The target was a PemK/MazF family toxin from a type II toxin-antitoxin system.

Target sequence: MFWARPAKTLPDSVVEAGKADGFVHVCEQAALMFGSDRRDPTTYRPVVAVRNDGPRFVVLPCTTKNSMNPADFFELNHQRVMWSRPSSDRTGFAYYRYEVVSGEHLKGKIGVMPQPARIELLTWLKSRY

Starting binder sequence: MAEIIEILKEAIETVAQKYIKVRNRMDDGDNSDETIKLYKKYLKKLKIWIELYDYLEKEKENQ

Predicted starting complex, target first:
Amino acid sequence: MFWARPAKTLPDSVVEAGKADGFVHVCEQAALMFGSDRRDPTTYRPVVAVRNDGPRFVVLPCTTKNSMNPADFFELNHQRVMWSRPSSDRTGFAYYRYEVVSGEHLKGKIGVMPQPARIELLTWLKSRY
Amino acid sequence: MAEIIEILKEAIETVAQKYIKVRNRMDDGDNSDETIKLYKKYLKKLKIWIELYDYLEKEKENQ
């Protein structure tokens, strides 16, 4: 039982800044481990795509809830994300433990993280690992 | 097709950066009609460009 060990290192493919697609996507909850013990699997969750290798995506699951460990989260505010709906600016935080999902589970784009913010995100992510 | 998608992606990036700058000006107290007009312009453009980008990506996958 070594599922916890992949989260201790960041694969080289994730650290390549040019591979982040820069979008916040809507993802089927059923495709994610984050929140799977508490959320209805038929619902959706925002994710930040840090790598798009279509059909495979490396994503950070997002939450609006306060974190017990703030070092594990990167804040998604108006200085970092252009939301396609202004009401979506409450999305909050991206979790550092990335997940790999198939693009078929991604159901739309709800935000854009431009290059300066993507660089901040990937720098933070790299330092968090 | 791939060139058009890449050009659109770059345009989306540019609009997003301009939107963030305008949003920061509004957060700092600039609520002039000019600034509000820019905010609305960039938000509308981004929504349209994202929809187009999604469409083009799906068409590329269906080739």

All structures and changes in binding described here are computational predictions, not experimental observations.

The first mutant, K47->R in the binder's second helix, had a neutral predicted effect and was not kept. Neither it nor the starting design could be placed reliably on the target, so there were no contacts to compare.

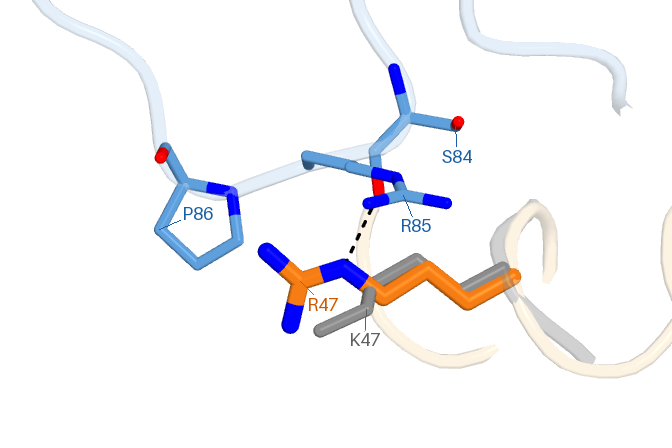
Binder mutation K47->R, with the old side chain in gray, the new one in orange, and target S84, R85 and P86 in blue. Throughout, dashed lines are the polar contacts of just the one model drawn; the description keeps to bonds found in a majority of the models.

For A16->L, in the first helix, the predicted effect was negative. The binder still had no dependable position, so contacts could not explain the loss.

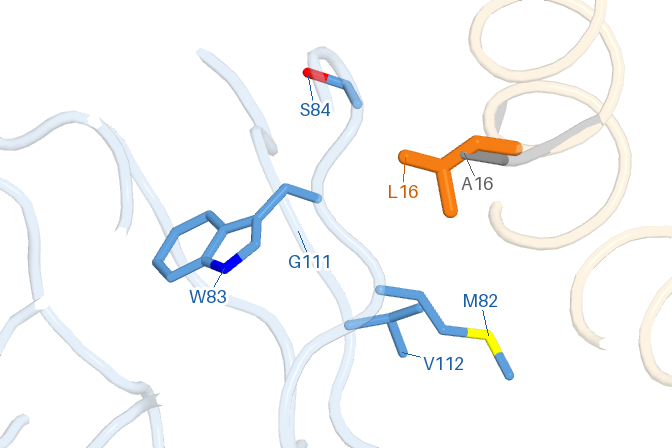
A16->L near target M82, W83, S84, G111 and V112, with the old binder laid onto the new pose.

L43->K, in the second helix, left the prediction about the same. The lysine only grazed target M82 and W83, and the starting sequence remained the best design so far.

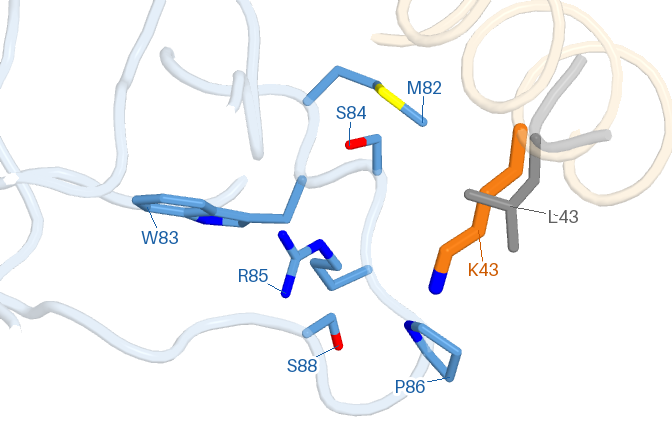
L43->K near target M82, W83, S84 and P86.

L46->F, also in the second helix, had a positive predicted effect. The previously unsettled binder now took a defined position, with the phenylalanine against target M82, S84, G111 and V112. A broad, nonpolar ring probably covered this patch better than leucine could. This mutant became the best design so far.

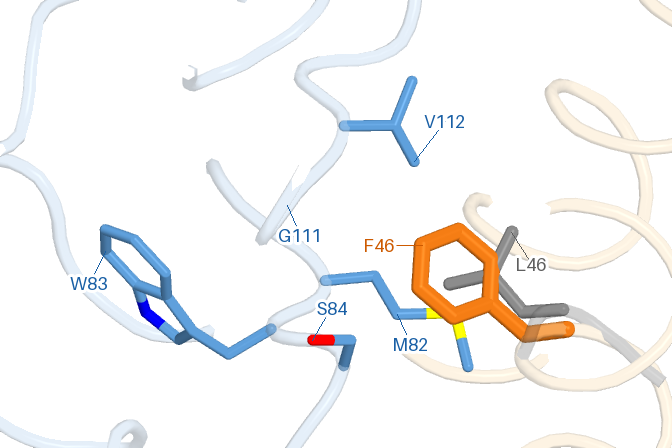
L46->F near target M82, W83, S84, G111 and V112.

The predicted effect of R23->T/Y42->V was strongly negative. In the first helix, R23 had rested on target H78 and formed a salt bridge with target D89, while Y42 in the second had only brushed target M82. The mutant lost its reliable placement. Removing the long, charged arginine was a plausible cause, but neither mutation was tested alone.

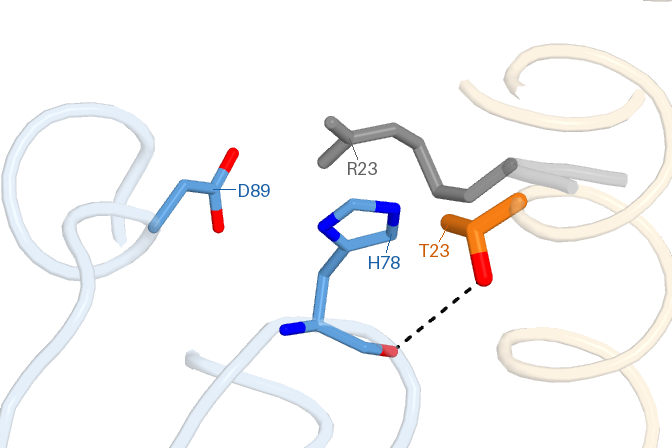
R23->T near target H78 and D89.

F46->Y was negative in its predicted effect. Phenylalanine had fitted against the target patch around M82 and V112, whereas tyrosine left the binder's position uncertain. The two differ by one hydroxyl, which suggests that this site tolerated a polar group poorly.

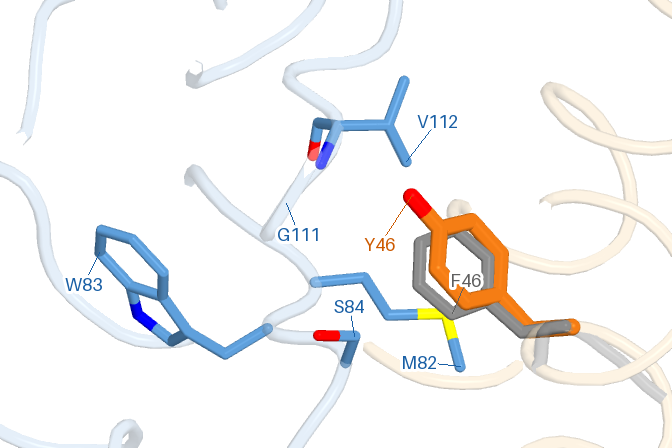
F46->Y near target M82, W83, S84, G111 and V112, with the mutant laid onto the earlier design's pose.

The predicted effect of Y19->G/N62->K was strongly positive, and both mutations were carried forward. Y19, in the first helix, had lain against target M82, which glycine scarcely reached. Binder V15 also lost M82, but binder I20 and Y39 gained it, and I20 met target V81 as well. Removing the bulky ring may have let both helices settle around the methionine. Position 62, in the second helix, made no lasting target contact before or after, although the paired change left the credit unresolved.

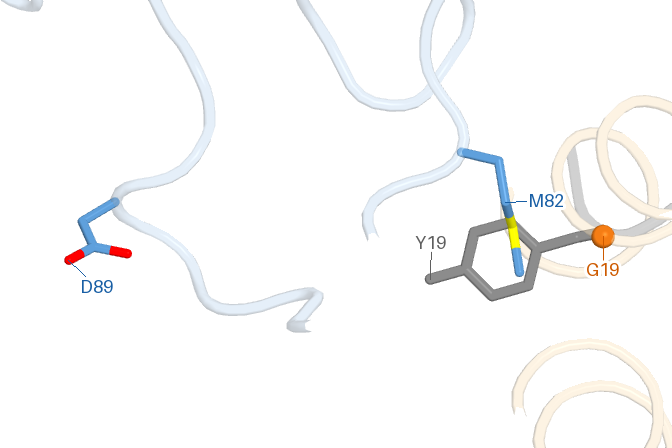
Y19->G near target M82 and D89.

With E13->Y, in the first helix, the predicted effect was positive. Glutamate had formed a salt bridge with target R118. Tyrosine instead lay against target D21, V112 and R118 and hydrogen-bonded to the D21 backbone. Binder F46 gained target W83, while binder K9 lost both its own bond to that backbone and a repulsive approach to R118. The ring's wider packing apparently outweighed the lost charge pair, and this became the best design so far.

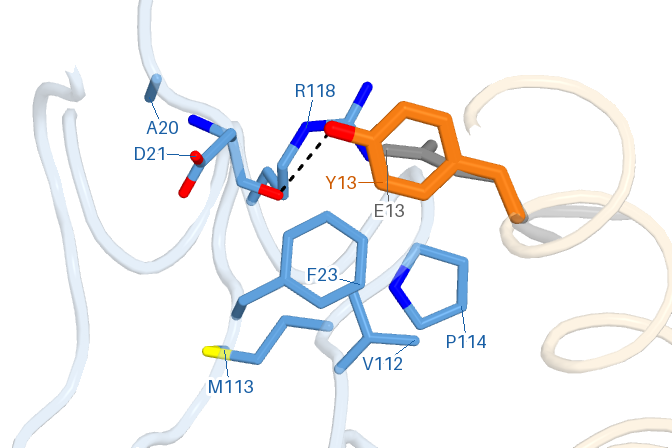
E13->Y near target D21, F23, V112 and R118.

Y53->V, in the second helix, was predicted to be neutral and was not adopted. Tyrosine had touched target F23 and K109, and valine retained only K109, so the contact between the two rings seemed dispensable.

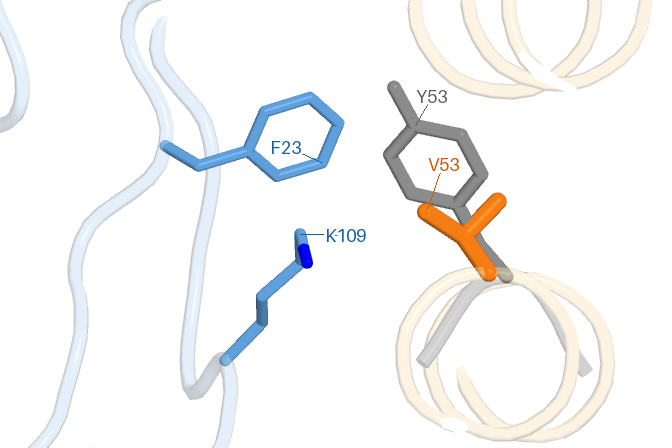
Y53->V near target F23 and K109.

A16->V had a negative predicted effect. Valine kept alanine's contacts with target M82 and P114 and added V112. However, binder I12 lost target F23, binder F46 lost target W83, and binder Q17 lost its hydrogen bond to the target Q115 backbone. The branched side chain probably acted as a wedge, gaining a local contact at its neighbors' expense.

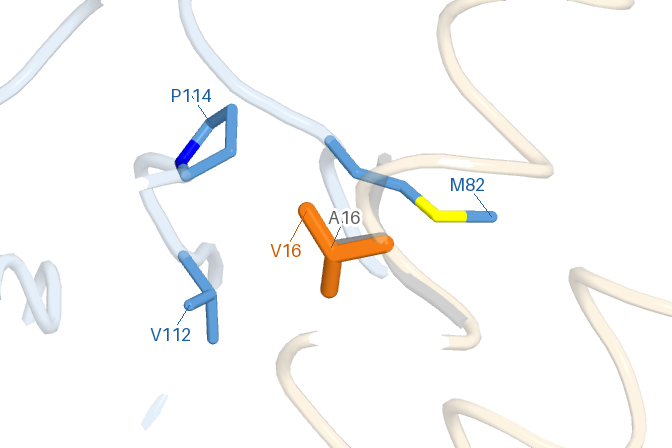
A16->V near target M82, V112 and P114.

The prediction hardly moved with Y53->D, so tyrosine stayed. Aspartate exchanged packing against target F23 and K109 for a salt bridge with K109, apparently an even trade.

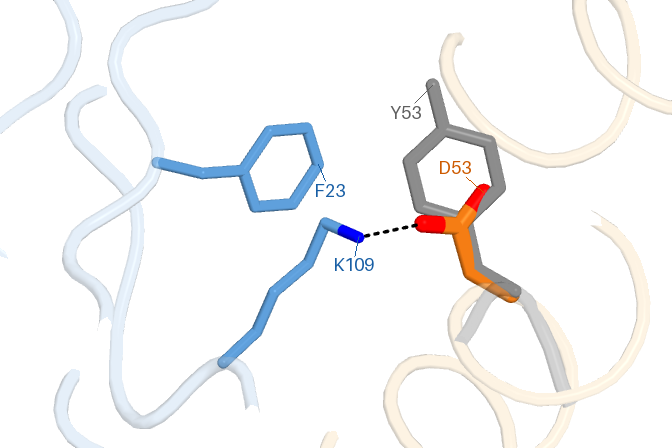
Y53->D near target F23 and K109.

I20->V, in the first helix, also had a neutral predicted effect. The shorter side chain still reached target Q79, M82 and P114, but not V81. Binder A16 lost P114, and the bond from binder Q17 to target Q115 disappeared. These losses carried no clear cost, but with nothing gained, isoleucine was retained.

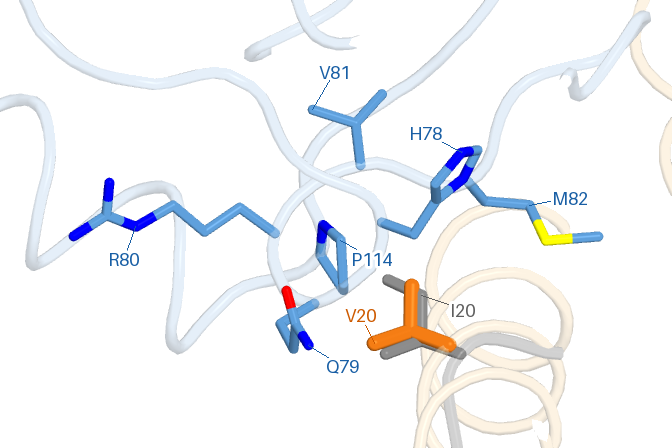
I20->V near target Q79, V81, M82 and P114.

For Y39->I, in the second helix, the predicted effect was negative. Tyrosine had leaned on target M82 and P86, whereas isoleucine made no consistent contact. It presumably lacked the reach, despite being suitably nonpolar.

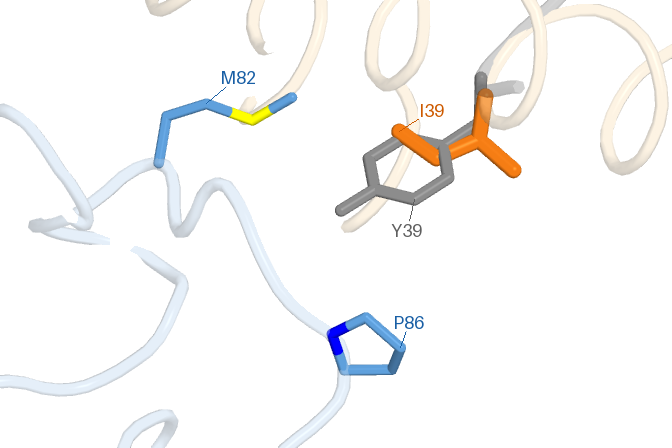
Y39->I near target M82 and P86.

F46->Y/E57->Q, both in the second helix, produced a strongly negative predicted effect. The binder sat differently on the target. Tyrosine kept only M82 from phenylalanine's patch and hydrogen-bonded to the backbone of target H78 and V81, while glutamine lost the salt bridge that E57 had made with target K109. Since F46->Y had already been unfavorable alone, it probably contributed, but the share due to E57->Q was unknown.

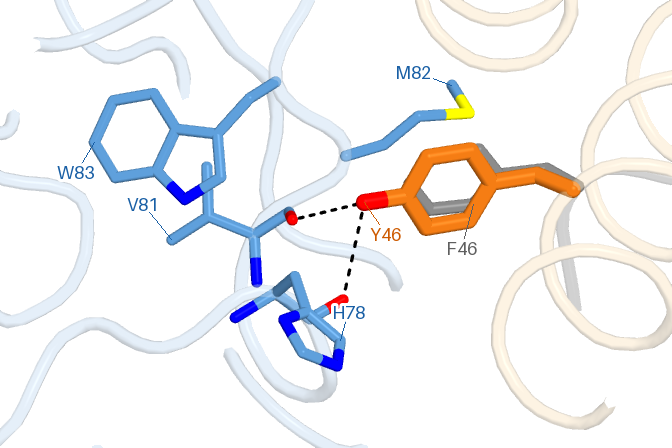
F46->Y near target H78, V81, M82 and W83, with the old binder laid onto the new pose.

K9->R, in the first helix, made little predicted difference and was set aside. Both long, positively charged side chains rested against target F23, consistent with their doing the same job.

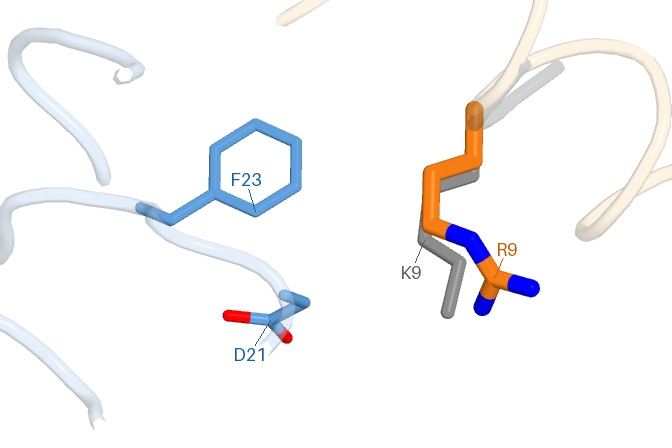
K9->R near target D21 and F23.

Y53->E had a positive predicted effect and was kept. Like aspartate, glutamate replaced packing against target F23 and K109 with a salt bridge to K109. Binder D54 gave up its own bridge to that lysine, but binder K9 gained one with target D21. Binder E57 and K58 also formed hydrogen bonds to target N52 and the target L106 backbone, respectively. Because aspartate had brought no gain, charge alone seemed insufficient, and glutamate's extra length may have allowed these surrounding adjustments.

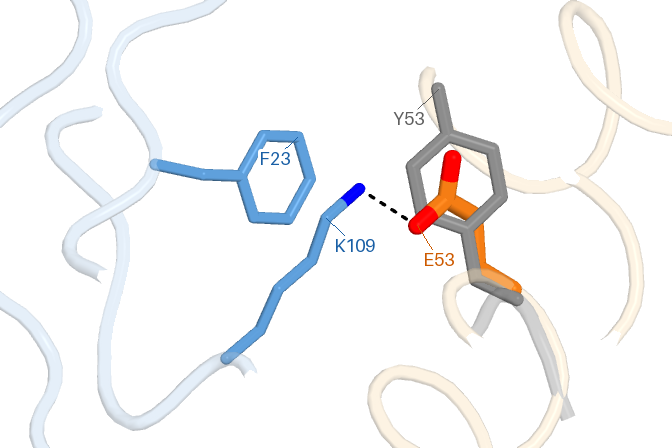
Y53->E near target F23 and K109.

The best design overall carried E13->Y/Y19->G/L46->F/Y53->E/N62->K, with a strongly positive predicted effect relative to the start.

Final binder sequence: MAEIIEILKEAIYTVAQKGIKVRNRMDDGDNSDETIKLYKKYLKKFKIWIELEDYLEKEKEKQ

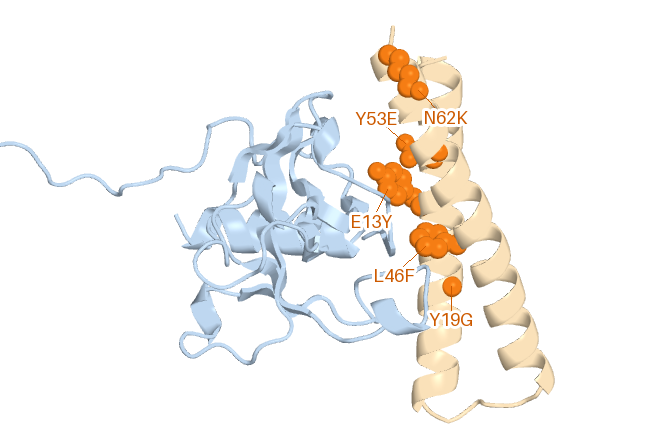
The final complex, with the target in pale blue, the binder in pale orange, and side chains that differ from the start as orange spheres.

Taken together, the predictions favored a binder that packed both helices around target M82 and the nearby G111, V112 and P114. They preferred phenylalanine at binder position 46, tyrosine at 13 for combined packing and backbone hydrogen bonding, and the reach of tyrosine at 39. Position 16 was best left as a small alanine, while 20 accepted either isoleucine or valine. Glycine at 19 was favored too, though tested only alongside lysine at 62. Facing target K109, glutamate was the preferred residue at binder position 53, with binder E57 supplying another salt bridge. The predictions argued against extra bulk at 16, a hydroxyl on the ring at 46, isoleucine at 39, and the combined replacement of binder R23 and Y42 with shorter side chains.